# Side-chain substitutions in an antibody directed at a HicB antitoxin

A tryptophan projecting from a helix, one turn from a glycine, was the landmark of the site examined here. The target was a type II toxin-antitoxin system HicB family antitoxin from an Anaerolineae bacterium, possibly a single domain of it, and the binder was an antibody Fv. All structures and outcomes were computed by modelling the interface, and none was measured.

Target sequence: MNNNPQHDLAYYLTLPYTIEVIADEDGGWFVHIPLLEGCMSQGDTWEEVLEMINDAKEGWLWVALKYGHIIPEPSVIEMQALQVE

Starting design: VH: DVQLQESGPSLVKPSQTLSLTCSVTGDSITRDSWSWIRKFPGNRLEYMGYVRSDDYTYYNPSLKSRISITRDTSKNQYYLDLNSVTTEDTATYYCANILLDYWGQGTLVTVSA VL: DIVLTQSPATLSVTPGNSVSLSCRASQSILILLHWYQQKSHESPRLLIKYASILHSGIPSRFRGRGRGTRFRLSINSVETEDFGMYFCQQAFSDLNTFGGGTKLEIK

Co-folded model of the target and the binder:
Amino acid sequence: MNNNPQHDLAYYLTLPYTIEVIADEDGGWFVHIPLLEGCMSQGDTWEEVLEMINDAKEGWLWVALKYGHIIPEPSVIEMQALQVE
Amino acid sequence: DVQLQESGPSLVKPSQTLSLTCSVTGDSITRDSWSWIRKFPGNRLEYMGYVRSDDYTYYNPSLKSRISITRDTSKNQYYLDLNSVTTEDTATYYCANILLDYWGQGTLVTVSA
Amino acid sequence: DIVLTQSPATLSVTPGNSVSLSCRASQSILILLHWYQQKSHESPRLLIKYASILHSGIPSRFRGRGRGTRFRLSINSVETEDFGMYFCQQAFSDLNTFGGGTKLEIK
Repeated sequence: MNNNPQHDLAYYLTLPYTIEVIADEDGGWFVHIPLLEGCMSQGDTWEEVLEMINDAKEGWLWVALKYGHIIPEPSVIEMQALQVE
Repeated sequence: DVQLQESGPSLVKPSQTLSLTCSVTGDSITRDSWSWIRKFPGNRLEYMGYVRSDDYTYYNPSLKSRISITRDTSKNQYYLDLNSVTTEDTATYYCANILLDYWGQGTLVTVSA
Repeated sequence: DIVLTQSPATLSVTPGNSVSLSCRASQSILILLHWYQQKSHESPRLLIKYASILHSGIPSRFRGRGRGTRFRLSINSVETEDFGMYFCQQAFSDLNTFGGGTKLEIK
């Protein structure tokens, strides 16, 4: 029986967190994970942006686990919809 | 914005307890966790420990027998007590939030007979 | 404890030139490495978090990179306000530790 609402890092890294990507007028990209407050990055290309936001997500989650911060999870409906494939 | 300010004595005698206060303005201390860090002469930084919003504490193992970090939510303050100080405890002491993105200005404490 | 070794200890540069500072960890810390600037008589200022993520309000001439045990902070076209101490800090272990610092000074 799981008495701890938090799991390990690997569990959270499998969850389908939404990434919002906003084009910068200067030709770059700003990205963030709305559910993970303060988890954001920017980059010049799609490849750079995806790599940087994945690193930011990993770091954000690690630090949250280290300090016992609450980690929000995507809704159960969203997780089921993404896993149907 | 969150602001932090250290206060306390600038001179402490060996074997006494060093006691510092961090006053937090701009937000309630109940919304974050709070750290103490010190910088020795020669620019060496040492993380001392933190207190969480649920009063859980973590202390640097090298200080664990001598350190206490507490808070008073009614005053929006948190505190450092370091017992049995020696001249090796002479440093600039900083308060900061747990993620270390907000820092106080620092206060120099000299331990000298 | 995780030891962070910064090099060089002192770096002299003419404003307008670019520099790179090194931080090496005694074991892998993934990307859990932060960079701070500390000028004389000031508190530390967070520059870069998680090895490469620019902190809010920090000029884009600062760039971090690295993973595992080797990390670098780059400053393109150093400005006079950039002189001071630079520290790396790891957040991987329960105990945060800091590097010994690199002093950036005018040549």

Binder residues carry the prefix H: (heavy chain) or L: (light chain), target residues carry none, and numbering is sequential along each chain. Each candidate was compared with the parent sequence, the best design up to that point.

In the starting model, the light-chain loops lay across Gly59, Trp62 and Val63 and hydrogen-bonded to Lys66, while the heavy chain gathered around Tyr67.

## 1. Tryptophan in place of H:Tyr50

Following the introduction of tryptophan in place of H:Tyr50, the binder was predicted to bind about as tightly as the parent sequence. The larger CDR-H2 ring kept the contact with Tyr67 and reached Lys66, and H:Arg52 also engaged these residues. However, L:Leu30 and L:Leu32 left Trp62, so gains and losses may have cancelled. The substitution was not kept.

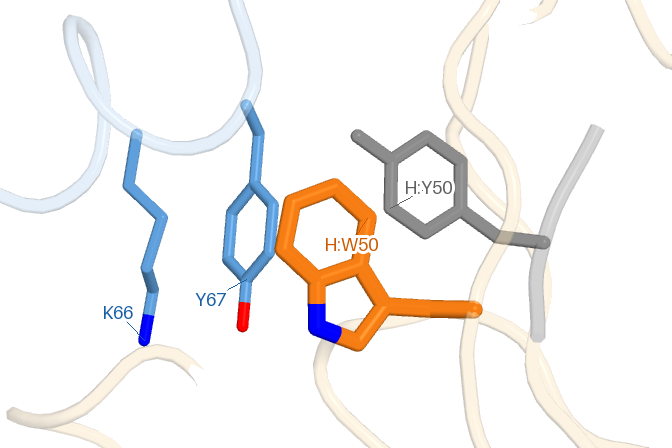
Tryptophan in place of H:Tyr50 beside Lys66 and Tyr67, with the old side chain gray, the new one orange and target residues blue. Here and below, any dashes link polar atoms that lie close in one sampled model; the text goes by what most predictions agree on, which may be fewer bonds.

## 2. Aspartate in place of L:Ser52 and L:Ile53

With aspartate in place of both L:Ser52 and L:Ile53, predicted binding fell sharply, and the binder could not be placed reliably. In the parent's CDR-L2, the serine had grazed Met52 and the isoleucine had rested against Ser41, Met52 and Ala56. Carboxylates are costly to bury and probably suited this largely nonpolar patch near Asp55 poorly, although neither substitution was tested alone.

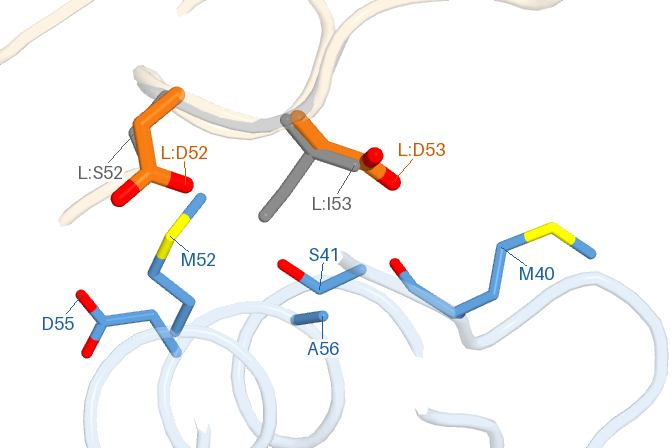
Aspartate in place of L:Ser52 and L:Ile53, laid onto the parent's pose near Ser41, Met52, Asp55 and Ala56.

## 3. Phenylalanine in place of H:Tyr50 and L:Ile31

With phenylalanine in place of both H:Tyr50 and L:Ile31, modelled binding came out far weaker than for the parent sequence. No trustworthy complex emerged. The first substitution removed a hydroxyl beside Tyr67, and the second put a ring where CDR-L1 had only skimmed Asp55 and Gly59. Crowding against the helix was plausible, but either change could have been responsible.

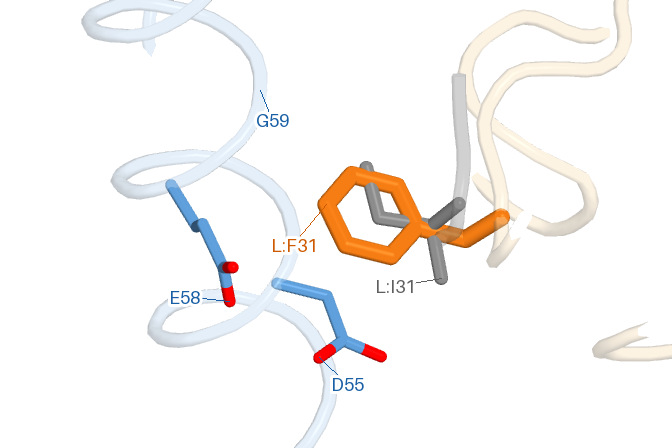
Phenylalanine in place of L:Ile31, with Asp55, Glu58 and Gly59.

## 4. Valine in place of L:Ser52

In the presence of valine in place of L:Ser52, predicted binding appeared unaffected. Whereas serine had hardly reached Met52, valine nestled against it and the strand residues Ser41 and Gln42. The binder also shifted, taking L:Leu30 and L:Leu32 off Trp62, which perhaps offset the added packing. The parent sequence was retained.

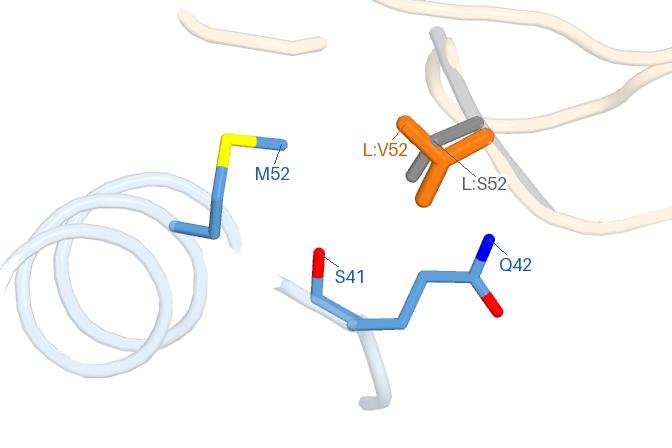
Valine in place of L:Ser52 near Ser41, Gln42 and Met52, with the old binder laid onto the new pose.

## 5. Histidine in place of H:Tyr50

Following the introduction of histidine in place of H:Tyr50, the binder was expected to bind less tightly. Both rings lay against Tyr67, so the contacts did not explain the loss. Since tryptophan had been tolerated, the smaller, more polar imidazole may have made a poorer packing partner.

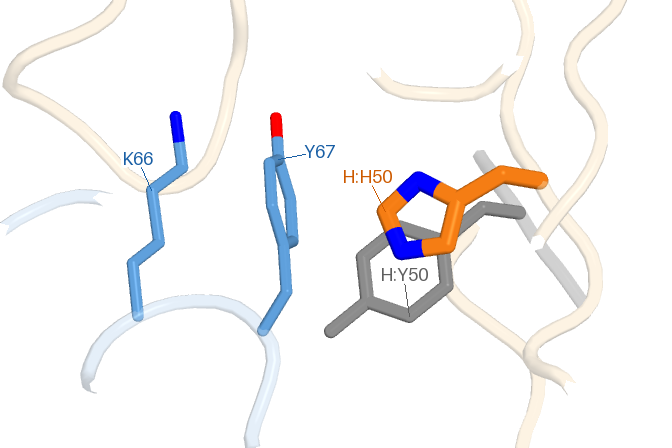
Histidine in place of H:Tyr50, with Lys66 and Tyr67.

## 6. Threonine in place of L:Phe92

With threonine in place of L:Phe92, computed binding dropped steeply, leaving no dependable model of the complex. This CDR-L3 phenylalanine had leaned on Trp62 and hydrogen-bonded to it through its own backbone. Threonine could in principle make that bond but offers little surface to an indole, suggesting that the ring mattered.

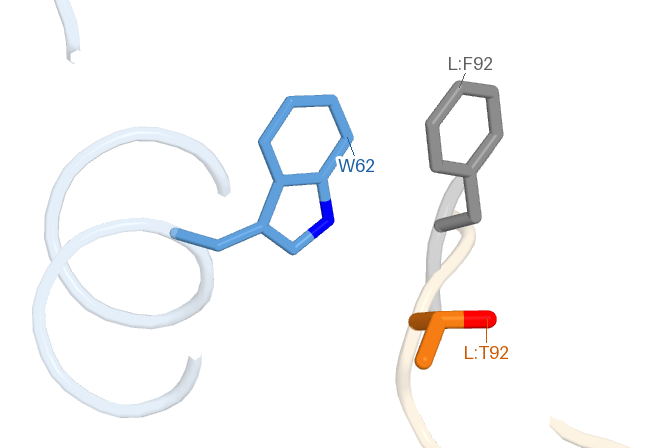
Threonine in place of L:Phe92, beside Trp62.

## 7. Valine in place of L:Ile31 and isoleucine in place of L:Leu32

With valine in place of L:Ile31 and isoleucine in place of L:Leu32, predicted binding came out stronger than for the parent sequence. L:Val31 settled against Asp55, which its predecessor had only brushed, while L:Ile32 kept Gly59 and Trp62 and added Val63. In the framework, L:Arg65 and L:Arg67 gained salt bridges to Glu48 and Glu51, respectively. The compact, branched pair may have seated CDR-L1 better on the helix, though their contributions could not be separated. This candidate became the parent sequence.

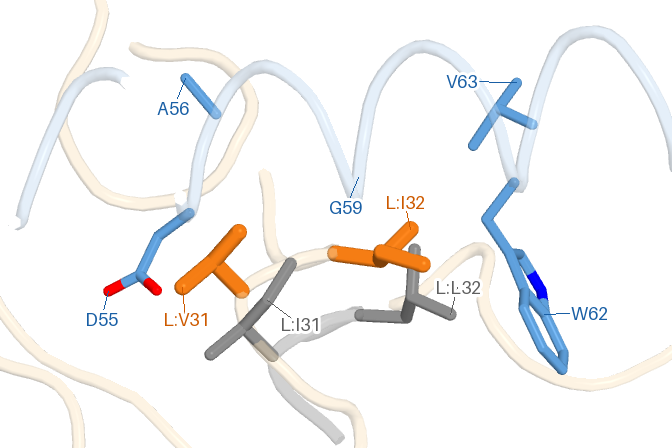
Valine in place of L:Ile31 and isoleucine in place of L:Leu32, with Asp55, Gly59, Trp62 and Val63.

## 8. Isoleucine in place of H:Leu99 and leucine in place of L:Ile53

In the presence of isoleucine in place of H:Leu99 and leucine in place of L:Ile53, modelled binding appeared greatly diminished. In CDR-H3, H:Ile99 gave up the leucine's contacts with Tyr67 and His69 and merely grazed Val63. L:Leu53 kept Cys39, Met40 and Ala56 and added Ser41, but L:Asn96 lost its hydrogen bonds to Lys66 and Tyr67. The losses clustered near Tyr67, hinting at the heavy-chain change without isolating it.

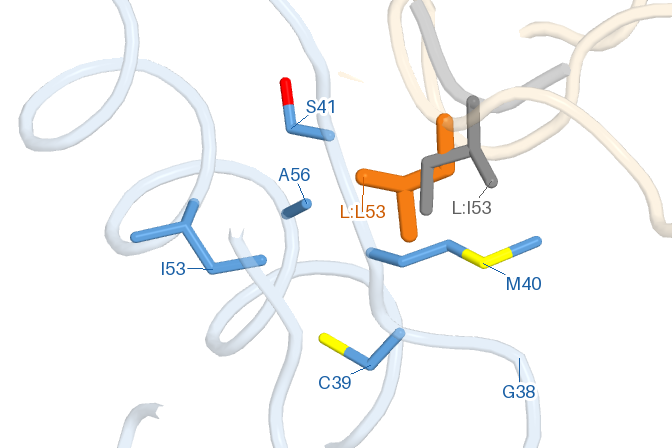
Leucine in place of L:Ile53, with target residues Cys39, Met40, Ser41 and Ala56.

## 9. Tyrosine in place of H:Leu99

Following the introduction of tyrosine in place of H:Leu99, the binder was predicted to bind far less tightly. Tyrosine preserved the packing against Tyr67 and His69 and even hydrogen-bonded to the histidine. Yet L:Ile32 lost Trp62, and L:Tyr50 lost Gly59 and Trp60. The bulkier residue may have gained its local bond at the expense of the light chain's fit.

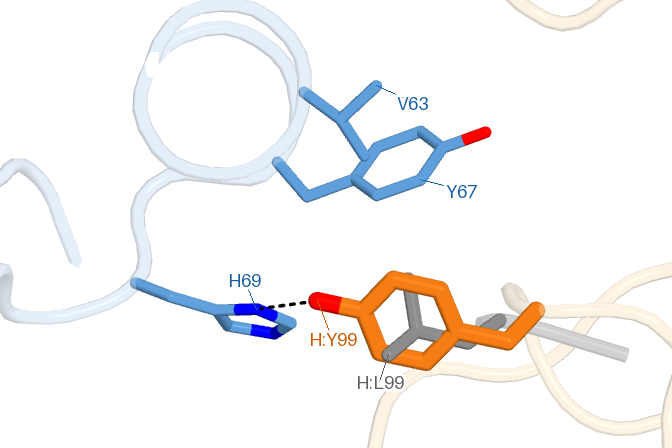
Tyrosine in place of H:Leu99, with Val63, Tyr67 and His69.

## 10. Leucine in place of L:Ile32 and asparagine in place of L:Ser52

With leucine in place of L:Ile32 and asparagine in place of L:Ser52, predicted binding went down. Asparagine formed hydrogen bonds with Ser41 and Gln42 that serine had lacked. However, the restored leucine did not reach Trp62, and L:Tyr50 withdrew from Gly59, Trp60 and Val63. Lost helix packing possibly outweighed the new bonds, and neither substitution was kept.

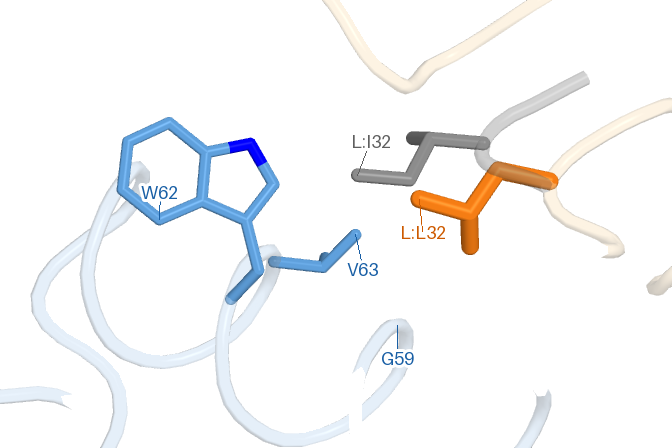
Leucine in place of L:Ile32, with Gly59, Trp62 and Val63.

## 11. Isoleucine in place of L:Tyr50

With isoleucine in place of L:Tyr50, computed binding came out stronger than for the parent sequence. The smaller CDR-L2 residue still covered Gly59 and Trp60 but relinquished Val63. Around it, L:Asp94 gained a salt bridge to Lys66, the L:Phe92 backbone switched its hydrogen bond from Trp62 to Lys66, and L:Asn96 released that lysine. L:Arg67 exchanged Glu51 for Glu58. Because glycine leaves the helix surface open to close approach, a compact side chain may have fitted better. The substitution was carried forward.

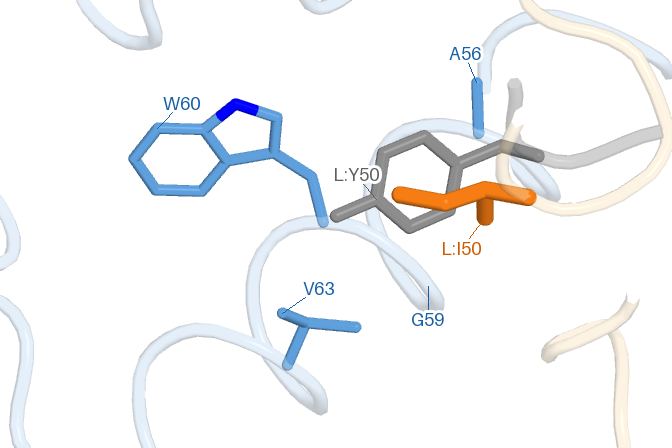
Isoleucine in place of L:Tyr50, with Ala56, Gly59, Trp60 and Val63.

## 12. Tyrosine in place of L:Phe92

In the presence of tyrosine in place of L:Phe92, predicted binding appeared essentially unchanged. The ring still met Trp62, and the backbone still bonded to Lys66. Alongside the threonine result, this suggested that the position needed an aromatic ring but gained little from a hydroxyl. Phenylalanine was retained.

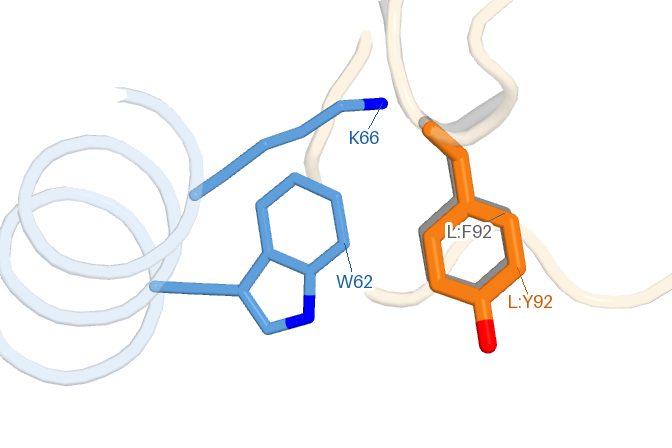
Tyrosine in place of L:Phe92, with Trp62 and Lys66.

## 13. Isoleucine in place of L:Leu30

Following the introduction of isoleucine in place of L:Leu30, the binder was expected to bind about as tightly as before. This CDR-L1 position traded a glancing contact with Trp62 for packing against Glu58. Neither seemed to offer an advantage, and the leucine stayed.

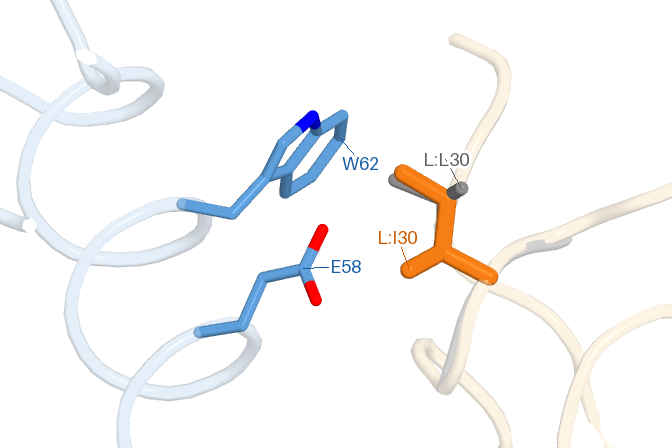
Isoleucine in place of L:Leu30, with Glu58 and Trp62.

## 14. Tyrosine in place of L:Leu30 and valine in place of L:Ile53

With tyrosine in place of L:Leu30 and valine in place of L:Ile53, modelled binding declined. The tyrosine lay against Glu58 and Trp62 and hydrogen-bonded to the glutamate, whereas the shorter valine kept Ala56 but lost Met40. L:Ile32 also left Gly59, and L:Arg65 lost its bond to the Gln42 backbone. Either the added bulk or the shortened side chain could have been the cause.

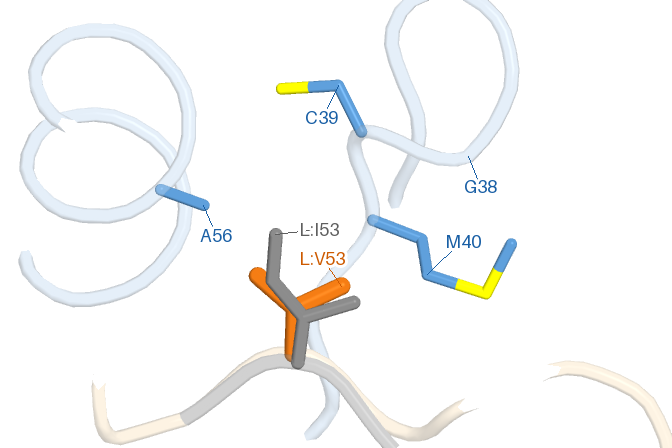
Valine in place of L:Ile53, with Gly38, Cys39, Met40 and Ala56.

## 15. Asparagine in place of L:Ser52

With asparagine in place of L:Ser52, predicted binding came out stronger than for the parent sequence. Serine had only skimmed Met52 and Ala56. Asparagine hydrogen-bonded to Ser41 through both side chain and backbone, bonded to the Met52 backbone, and packed against that methionine. L:Arg63 also gained a salt bridge to Glu48. A neutral amide, able to donate and accept hydrogen bonds, apparently suited this junction of strand and helix. The loss in candidate 10 may therefore have come from L:Leu32, although that candidate also still carried L:Tyr50. The substitution was kept.

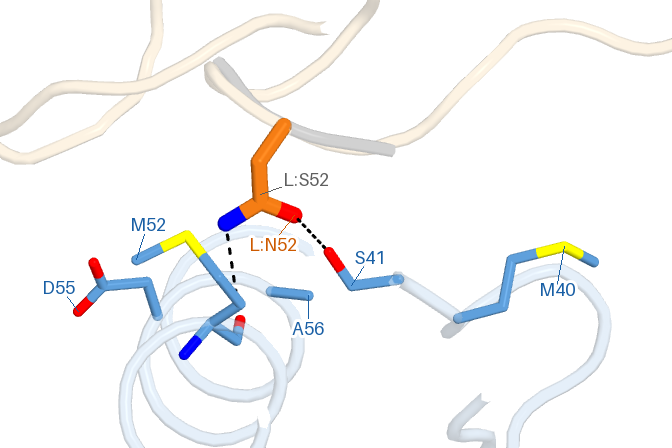
Asparagine in place of L:Ser52, with Met40, Ser41, Met52, Asp55 and Ala56.

## The resulting design and what the target favored

Candidate 15 was the best overall, combining L:Val31, L:Ile32, L:Ile50 and L:Asn52. Its interface was modelled with confidence, and it was predicted to bind far better than the starting design.

Final design: VH: DVQLQESGPSLVKPSQTLSLTCSVTGDSITRDSWSWIRKFPGNRLEYMGYVRSDDYTYYNPSLKSRISITRDTSKNQYYLDLNSVTTEDTATYYCANILLDYWGQGTLVTVSA VL: DIVLTQSPATLSVTPGNSVSLSCRASQSILVILHWYQQKSHESPRLLIKIANILHSGIPSRFRGRGRGTRFRLSINSVETEDFGMYFCQQAFSDLNTFGGGTKLEIK

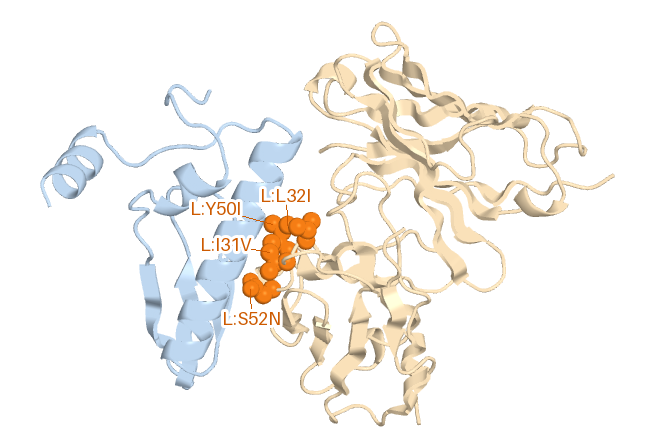
The whole final complex, with the target pale blue, the binder pale orange and side chains that differ from the start as orange spheres.

The predictions favored compact, branched side chains along the helix: L:Val31 at Asp55, L:Ile32 at Gly59 and Trp62, and L:Ile50 at Gly59 and Trp60. They also favored an aromatic ring at L:92 against Trp62, a neutral amide at L:52 between Ser41 and Met52, and a large aromatic at H:50. Charge pairs completed the modelled interface, although none was tested directly: L:Arg63, L:Arg65 and L:Arg67 faced Asp44, Glu48, Asp55 and Glu58, and L:Asp94 met Lys66.

The predictions disfavored threonine at L:92, histidine at H:50, tyrosine at H:99 and paired aspartates in CDR-L2. H:Leu99 and L:Ile53 seemed best left alone, though the isoleucine was only ever replaced alongside another residue. Above all, new local contacts tended to bring no predicted benefit when the light chain lost its packing around Gly59 and Trp62.